Reading an antibody interface on a BrnT family toxin, one trial at a time

An arginine stands out at this site: a long, positively charged side chain on a strand of otherwise greasy residues. The target is a BrnT family toxin from Caulobacter; such toxins are typically paired with an antitoxin that holds them in check. The binder is an antibody Fv, made of a heavy chain (VH) and a light chain (VL). Every structure and every effect described here is a likely but unverified prediction from a structural model, not a measurement.

Target sequence: MQFDVQFDPAKNQANIAKHGVSLERAPEMDIRAVLVDERHDYGEVRYRALGFIDGVAHCLVFTDRQGELRAISLRRAHQKEMKRYVSQANG
Starting design, VH then VL: VH: DVQLVESGGGLVQPGGSRKLSCAASGFTFSFSNMHWVRQAPEMGLEWVAYINAFGVIIYYGDTVKGRFTISRDNPKNTLFLQMTSLRSEDTAMYYCARESLPPGGYLPYMAYWGQGTSVTVSS VL: NIMLTQSPSSLAVSAGERVTMSCKSTQSLYNEDFDVTWLAWYQQKPGQSPKLLIYWAKYRHSGVPDRFTGSGSGTDFTLTINSVQPEDLAVYYCHQSRSGYTFGGGTKLEIK

In silico complex, binder last:
Amino acid sequence: MQFDVQFDPAKNQANIAKHGVSLERAPEMDIRAVLVDERHDYGEVRYRALGFIDGVAHCLVFTDRQGELRAISLRRAHQKEMKRYVSQANG
Amino acid sequence: DVQLVESGGGLVQPGGSRKLSCAASGFTFSFSNMHWVRQAPEMGLEWVAYINAFGVIIYYGDTVKGRFTISRDNPKNTLFLQMTSLRSEDTAMYYCARESLPPGGYLPYMAYWGQGTSVTVSS
Amino acid sequence: NIMLTQSPSSLAVSAGERVTMSCKSTQSLYNEDFDVTWLAWYQQKPGQSPKLLIYWAKYRHSGVPDRFTGSGSGTDFTLTINSVQPEDLAVYYCHQSRSGYTFGGGTKLEIK
Repeated sequence: MQFDVQFDPAKNQANIAKHGVSLERAPEMDIRAVLVDERHDYGEVRYRALGFIDGVAHCLVFTDRQGELRAISLRRAHQKEMKRYVSQANG
Repeated sequence: DVQLVESGGGLVQPGGSRKLSCAASGFTFSFSNMHWVRQAPEMGLEWVAYINAFGVIIYYGDTVKGRFTISRDNPKNTLFLQMTSLRSEDTAMYYCARESLPPGGYLPYMAYWGQGTSVTVSS
Repeated sequence: NIMLTQSPSSLAVSAGERVTMSCKSTQSLYNEDFDVTWLAWYQQKPGQSPKLLIYWAKYRHSGVPDRFTGSGSGTDFTLTINSVQPEDLAVYYCHQSRSGYTFGGGTKLEIK
């Protein structure tokens, strides 16, 4: 049984077309790092999360809507991206 | 202020069941991976269970696997631990703990802990 | 499963002394994806819940005094308290999150 995740269906269609991954998979992410994504949002706070789905590194962009996550994009991440993200979070 | 308040402990007979709750406030609960950790009297810490922010990825410690169920209700900001087939060695203080995911940084470790709720399994 | 062994199990020192305690893991705690080591230290004072002290083997959590230093890599880790204070009376636990979640057995620090 799958937990509900909030997302724009049009953004999900674009995400599948671009990345081959449905936003419906966002709840499967074991999130290991989160950073505020200030560079991409002038109307709401967005977050970038790095973690794993089935042991494969992924990057999830999401927002908070009244305590519920709204997924915006989901894609695979490279190991170098994971390391760079950690460096930026500390730095 | 981040607060985690456990409840539902008490005295129970071996083979019994008990459901613990952890009420969360002062942070966005639905962003947070959560843990249960226990400590038997005069003993060290033992990790019990993990649940990711979405309630989909769940892990258990070997000593409780098959008997305990972790769950969460994100709209109500509540974490649960359903315990069944309780044994005397399950006697412990049970803590809920939040993994820290602060803005501008992250700590995938248990930065915030509740005060605990005591479970005593006694024949 | 990754096991953590802490030593010594207990020790007693006078205020102002330097203290070291060890945590050893059965496998490397280094994570290649993040280029960090997934080892933490927790402090538990009598009658209190544990508090995070050190993360990623060497970084102090917010509000932790600089007399606490974490060091080590791979499988061997050390927590050092440079000048022990009376309020440091506690049990210290190491914890790994590289593969599963495991606490060490703890090191009890007493102040003479």

Residues are numbered sequentially along each chain. The arginine is target Arg32. In the starting model, VL Phe34, VL Trp38 and VH Tyr106 lie against it, and VL Tyr101 hydrogen-bonds to it. Next to it, VH reaches a greasy patch that includes target Tyr47, Phe62 and Leu69, while VL covers a helix around target Met82 and Val86. Each trial changes the working design, meaning the best one so far.

1. Q: Does VH Phe31→Leu / VH Gly104→Ile make the binder–target association less stable?
A: No, predicted stability is about the same, and the working design stays as it is. VH Phe31, in CDR-H1, lies against target Tyr47, Phe62, Asp64 and Leu69; Leu31 keeps only Tyr47 and Phe62. In CDR-H3, residue 104 makes only slight contact before and after. Leucine is smaller than phenylalanine but still greasy, which may be why the narrower contact costs little.

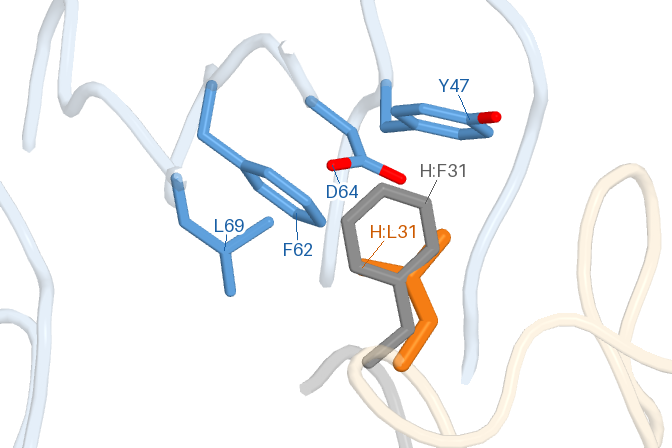
VH Phe31→Leu near target Tyr47, Phe62, Asp64 and Leu69, with the old side chain in gray, the new one in orange and the target in blue. Each close-up shows one of several predicted models, with close polar atoms joined by dashes; the text follows the consensus of the predictions, so the two can differ.

2. Q: Does VH Phe31→Ile / VH Pro103→Asn improve binding, or is it a liability?
A: It is predicted to improve binding, and both substitutions are carried forward. Ile31 still lies against target Tyr47 and Phe62. In CDR-H3, Pro103 has little contact, whereas the Asn103 side chain hydrogen-bonds to the backbone of target Ala89. Elsewhere, VH Ser30 gains a hydrogen bond to target Asp64, and VH Tyr50 loses one to target Asp30. The new polar contact at 103 probably helps, but the pair was tried together, so neither change can claim the gain.

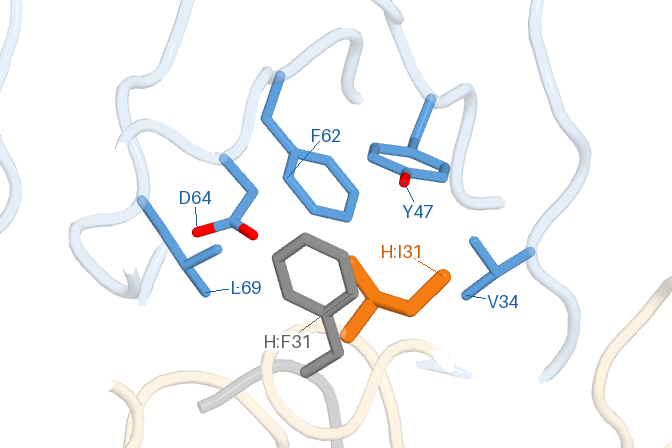
VH Phe31→Ile, with target Val34, Tyr47, Phe62, Asp64 and Leu69.

3. Q: Is binding to the target enhanced by the VH Asn33→Gln variant?
A: Yes, the model predicts a large enhancement, and Gln33 joins the working design. This substitution is alone, so the effect belongs to it. Asn33, in CDR-H1, hydrogen-bonds to the backbone of target Ile31; Gln33 gives that up and lies against Ile31 instead. VH Tyr59 gains a hydrogen bond to target Asp30, while VL Trp56 loses contact with target Ala89. Glutamine's longer side chain probably covers the isoleucine better, though that alone hardly explains so large a gain.

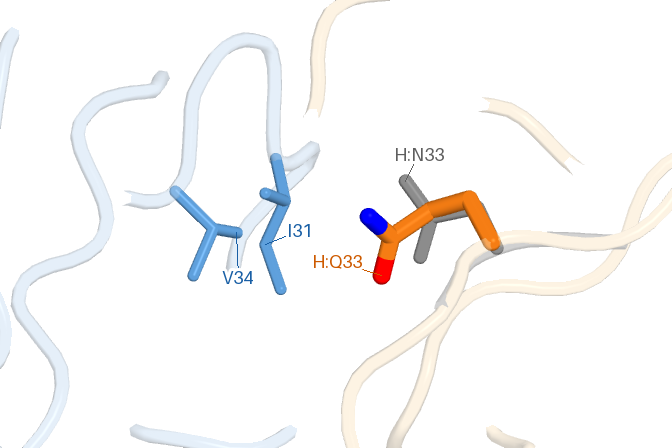
VH Asn33→Gln, with target Ile31 and Val34.

4. Q: Is binding impaired by VH Asn52→Val / VL Val36→Phe?
A: Yes, severely, according to the prediction, and the working design is kept. The Asn52 side chain, in CDR-H2, hydrogen-bonds to the backbone of target Pro27 and Met29, while VL Val36, in CDR-L1, rests on target Val86. The variant cannot be placed reliably on the target, so its new contacts are unknown. Valine cannot form the hydrogen bonds that asparagine makes, a likely part of the loss, but the bulkier VL Phe36 may share the blame.

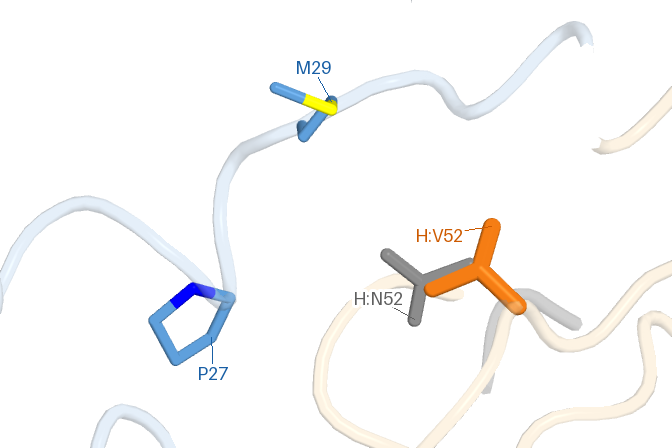
VH Asn52→Val laid onto the earlier design's pose, with target Pro27 and Met29.

5. Q: Does VH Tyr59→Lys / VH Pro108→Glu make the association less stable?
A: No, predicted stability is about the same, and neither substitution is kept. Tyr59, in CDR-H2, hydrogen-bonds to target Asp30; Lys59 forms a salt bridge with it but also sits near positively charged Arg32. In CDR-H3, Pro108 lies against Arg32, and Glu108 adds a salt bridge to that contact. Meanwhile VH Asn103 loses its hydrogen bond to target Ala89, and VH Leu107 leaves target Tyr85. The gains and losses may simply cancel.

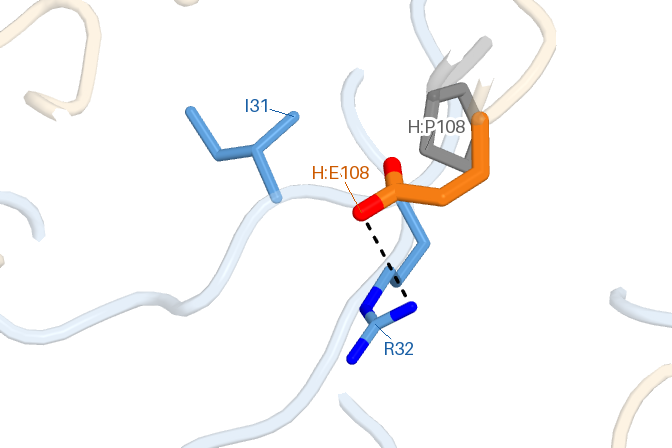
VH Pro108→Glu, with target Ile31 and Arg32.

6. Q: Does VH Phe54→Met improve binding, or is it a liability?
A: It is a liability, and a large one by prediction, so Phe54 stays. Here too the substitution is alone. Phe54, in CDR-H2, touches target Val5, Ala26, Pro27, Ile31, Leu60 and Leu69; Met54 keeps only Val5 and Leu69. VH Asn52 also loses its hydrogen bond to the backbone of Pro27. Methionine is greasy too, but it lacks the broad aromatic ring that probably fills this pocket.

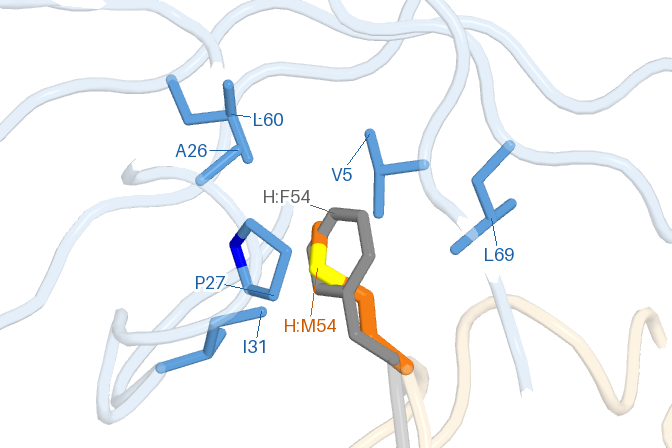
VH Phe54→Met, with target Val5, Ala26, Pro27, Ile31, Leu60 and Leu69.

7. Q: Is binding to the target enhanced by the VH Gly105→Glu / VL Phe34→Leu variant?
A: No, it is predicted to be diminished, and the working design is unchanged. VL Phe34, in CDR-L1, lies against target Arg32, Leu50, Phe52, Met82 and Val86; Leu34 reaches only Met82. In CDR-H3, Glu105 gains contact with target Leu35. The smaller, non-aromatic leucine probably leaves much of the VL pocket uncovered, though Glu105 could contribute to the loss.

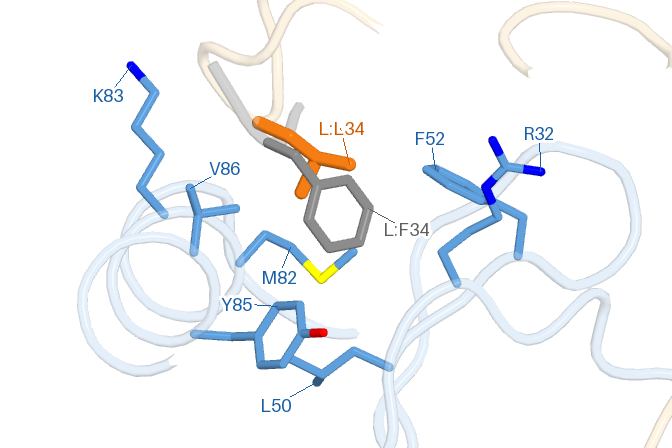
VL Phe34→Leu, with target Arg32, Leu50, Phe52, Met82, Lys83, Tyr85 and Val86.

8. Q: Is binding impaired by VH Ile31→Arg / VH Pro108→Asp?
A: Yes, the prediction is a large loss, and neither change is kept. The binder settles in a different pose, so contacts compare poorly. Ile31 lies against target Tyr47 and Phe62; Arg31 ends up with only a slight contact at target Asn90. Asp108 does form a salt bridge with target Arg32, yet that does not rescue the pair. A charged side chain probably suits the greasy patch under residue 31 badly.

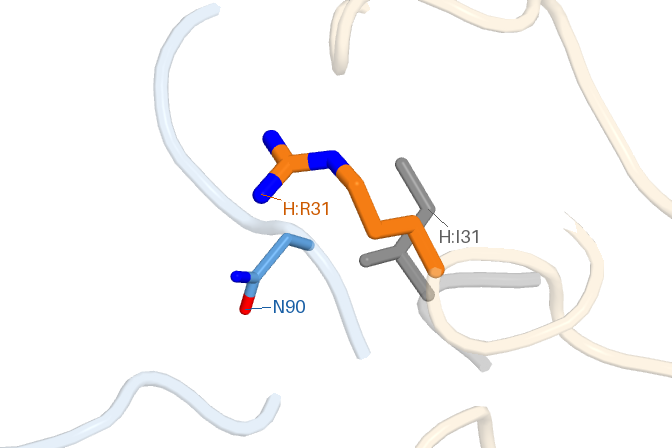
VH Ile31→Arg, with the old binder laid onto the new pose and target Asn90 drawn.

9. Q: Does VH Ile31→Arg / VH Asn103→Arg make the association less stable?
A: Yes, much less stable by prediction, and the working design stands. Ile31 touches target Tyr47 and Phe62, and the Asn103 side chain hydrogen-bonds to the backbone of target Gln88 and Ala89. The model cannot place the variant reliably, so what the two arginines do is unknown. Charge against the greasy patch may again be a factor, but Arg103 also replaces a useful asparagine, and the two effects cannot be separated.

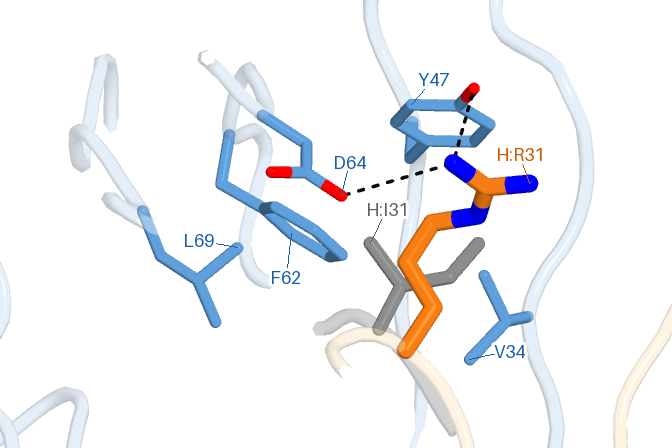
VH Ile31→Arg, with target Val34, Tyr47, Phe62, Asp64 and Leu69.

10. Q: Does VH Ile31→Leu / VL Trp56→Tyr improve binding, or is it a liability?
A: It is a liability, with a large predicted loss, and both original residues stay. Leu31 keeps the contacts of Ile31 with target Tyr47 and Phe62. In CDR-L2, Trp56 lies against target Val86 and Asn90, and the smaller Tyr56 keeps only Val86. VH Phe54 also loses target Ala26. The lost tryptophan contact may matter, but these modest changes do not fully explain so large a drop.

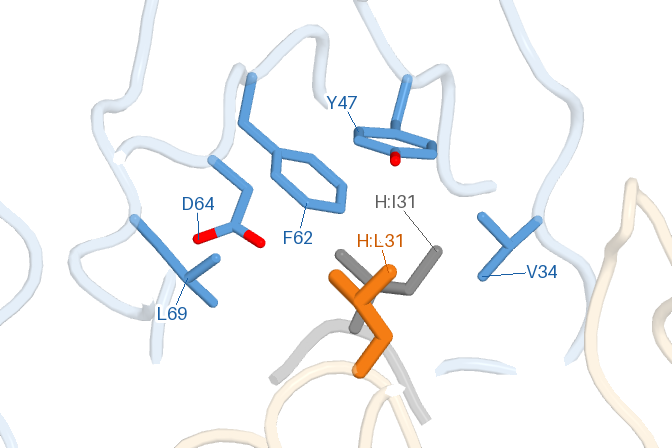
VH Ile31→Leu, with target Val34, Tyr47, Phe62, Asp64 and Leu69.

11. Q: Is binding to the target enhanced by the VH Ile31→Pro / VL Tyr55→Gln variant?
A: No, it is predicted to be essentially unaltered, and the substitutions are not carried forward. Pro31 still lies against target Tyr47 and Phe62. VL Tyr55, a framework residue, hydrogen-bonds to target Asn90, while Gln55 has no lasting contact. The VL Glu32 backbone also loses its hydrogen bond to target Gln79, and VH Pro75 gains contact with target Gly67. Keeping a greasy residue at 31 may help to hold the balance.

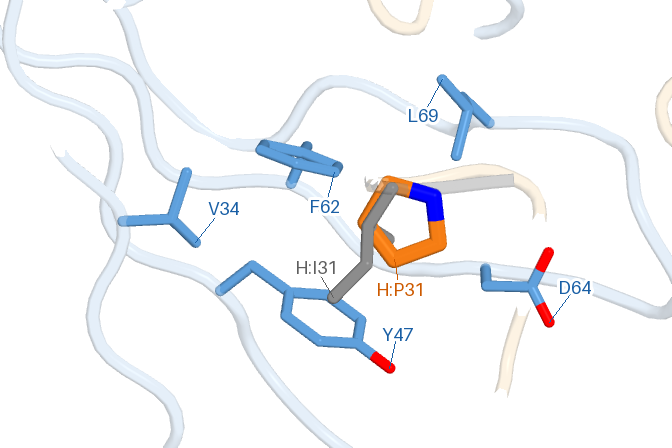
VH Ile31→Pro, with target Val34, Tyr47, Phe62, Asp64 and Leu69.

12. Q: Is binding impaired by VL Phe34→Tyr / VL Trp38→Leu?
A: Yes, the predicted loss is large, and the working design is retained. Tyr34 keeps most of Phe34's contacts but drops target Leu50. Trp38, also in CDR-L1, only grazes target Arg32, and Leu38 has no lasting contact. CDR-H3 suffers too: Asn103, Tyr106 and Leu107 lose contacts with target Ala89, Val34 and Tyr85. Tyrosine's polar hydroxyl may fit this mostly greasy pocket poorly, but Trp38→Leu could be equally responsible.

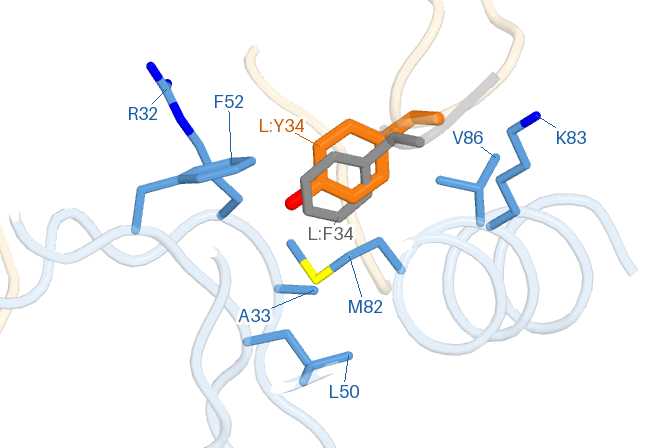
VL Phe34→Tyr, with target Arg32, Ala33, Leu50, Phe52, Met82, Lys83 and Val86.

13. Q: Does VH Asn52→Asp / VL Ser97→Gly make the association less stable?
A: Yes, much less stable by prediction, so both originals remain. The Asn52 side chain hydrogen-bonds to the backbone of target Pro27 and Met29. In CDR-L3, the backbone of Ser97 hydrogen-bonds to target Arg32. The variant has no reliable placement, so its contacts cannot be read. Aspartate brings a negative charge to a stretch where the target already has Glu28 and Asp30, a plausible but unproven cause.

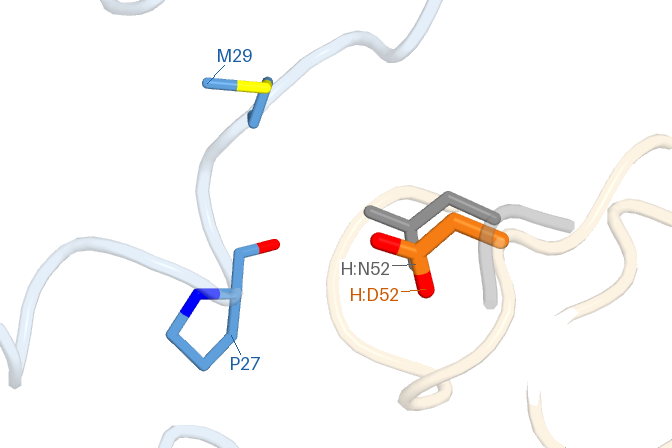
VH Asn52→Asp laid onto the earlier design's pose, with target Pro27 and Met29.

14. Q: Does VH Val56→Lys / VH Ile57→Leu improve binding, or is it a liability?
A: It is predicted to improve binding, and both substitutions enter the working design. In CDR-H2, Val56 lies against target Phe3 and Pro27; Lys56 keeps Pro27 and forms a salt bridge with target Asp4. Leu57 keeps Ile57's contact with target Asp30 but loses Glu28. VH Tyr59 gives up its hydrogen bond to Asp30, and VL Trp38 gains contact with target Arg32. The new pairing of opposite charges is the likeliest source of the gain, though Leu57 may contribute.

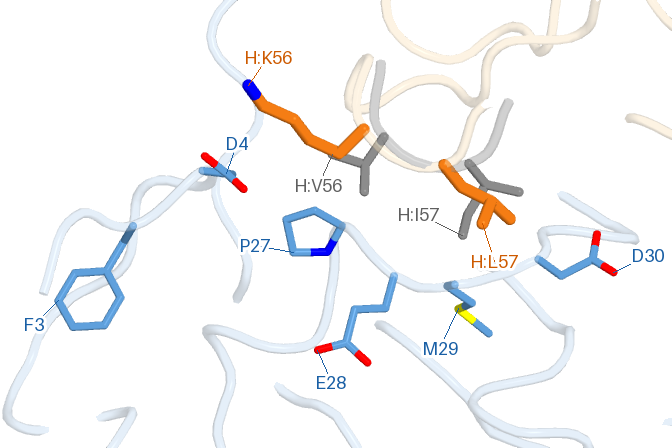
VH Val56→Lys and VH Ile57→Leu, with target Phe3, Asp4, Pro27, Glu28, Met29 and Asp30.

15. Q: Is binding to the target enhanced by the VH Phe54→Ala / VL Tyr59→Phe variant?
A: No, it is predicted to be greatly diminished, and the working design holds. Of Phe54's six contacts, Ala54 keeps only target Pro27. In CDR-L2, Phe59 still lies against target Asn90, as Tyr59 does. Alanine is probably too small to fill the space left by the aromatic ring, although the VL change has not been tested alone.

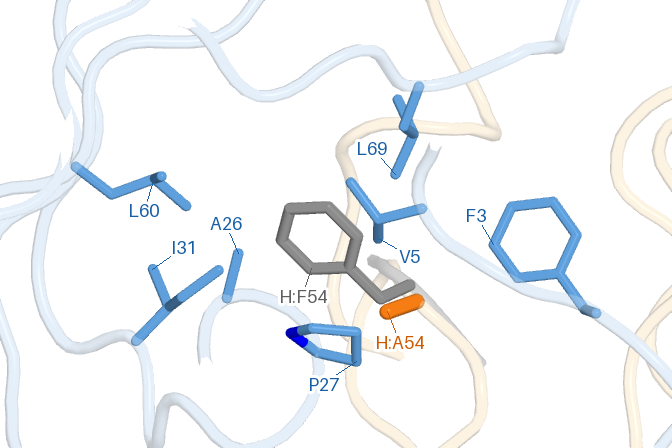
VH Phe54→Ala, with target Phe3, Val5, Ala26, Pro27, Ile31, Leu60 and Leu69.

16. Q: Is binding impaired by VH Lys56→Val / VL Phe34→Lys?
A: Yes, with a large predicted loss, and neither substitution is kept. Val56 still touches target Pro27 but loses the salt bridge with target Asp4. Lys34 keeps several of Phe34's contacts, yet places a positive charge close to target Arg32. VL Glu32, Asp33 and Trp38 also lose contacts with target Gln79, Phe52 and Arg32. Repulsion between like charges probably contributes, alongside the lost salt bridge.

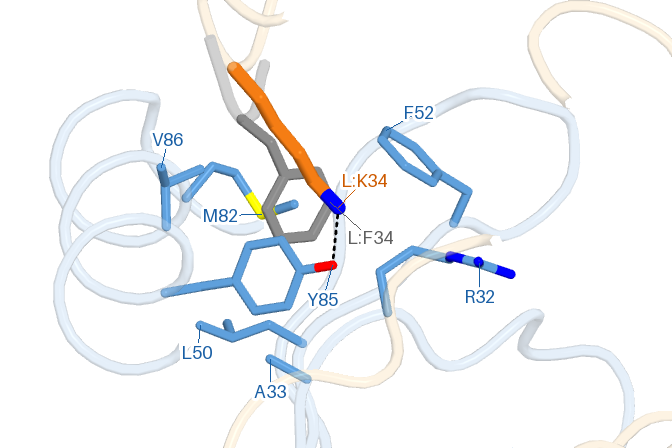
VL Phe34→Lys, with target Arg32, Ala33, Leu50, Phe52, Met82, Tyr85 and Val86.

The overall best is the working design from trial 14, predicted to be far better than the start. It carries five VH substitutions: Phe31→Ile, Asn33→Gln, Val56→Lys, Ile57→Leu and Pro103→Asn.

Final design, VH then VL: VH: DVQLVESGGGLVQPGGSRKLSCAASGFTFSISQMHWVRQAPEMGLEWVAYINAFGKLIYYGDTVKGRFTISRDNPKNTLFLQMTSLRSEDTAMYYCARESLPNGGYLPYMAYWGQGTSVTVSS VL: NIMLTQSPSSLAVSAGERVTMSCKSTQSLYNEDFDVTWLAWYQQKPGQSPKLLIYWAKYRHSGVPDRFTGSGSGTDFTLTINSVQPEDLAVYYCHQSRSGYTFGGGTKLEIK

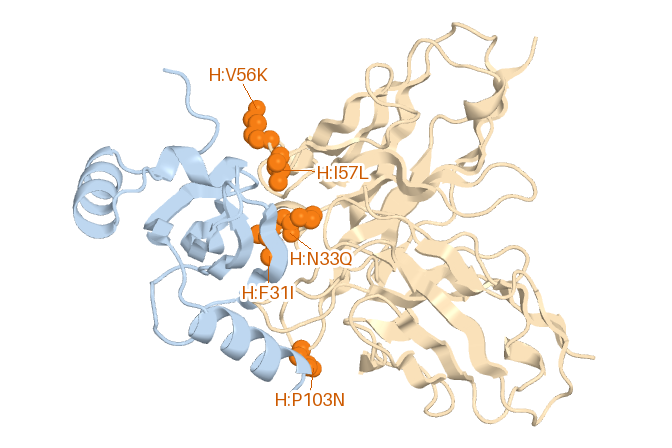
The whole final complex, with the target in pale blue, the binder in pale orange and the side chains that differ from the start as orange spheres.

What this target wants from a binder

The predictions favor a large aromatic at VH 54, in the pocket formed by target Val5, Ala26, Pro27, Ile31, Leu60 and Leu69. Methionine alone costs a great deal there, and alanine fares as badly in a pair. VH 33 favors glutamine over asparagine, again on the evidence of a single change.

Other lessons rest on paired substitutions and are less certain. VH 31 faces target Tyr47 and Phe62 and seems to want a greasy side chain of flexible shape; arginine appears only in pairs that lose badly. VH 52 appears to need asparagine for its hydrogen bonds to the target backbone, since valine and aspartate both sit in failing pairs. VL 34 favors phenylalanine against Arg32 and its greasy neighbors; leucine, tyrosine and lysine all accompany losses. Lysine at VH 56 suits target Asp4, and asparagine at VH 103 suits the backbone at target Ala89. VL Trp56 is best left in place.

What to avoid, on these predictions, is shrinking the aromatics at VH 54 and VL 34, placing charge on the greasy patch under VH 31, and bringing positive charge up to Arg32 from VL 34. Nor is a salt bridge to Arg32 enough by itself: acidic residues at VH 108 form one, yet neither pair containing them improves on the working design.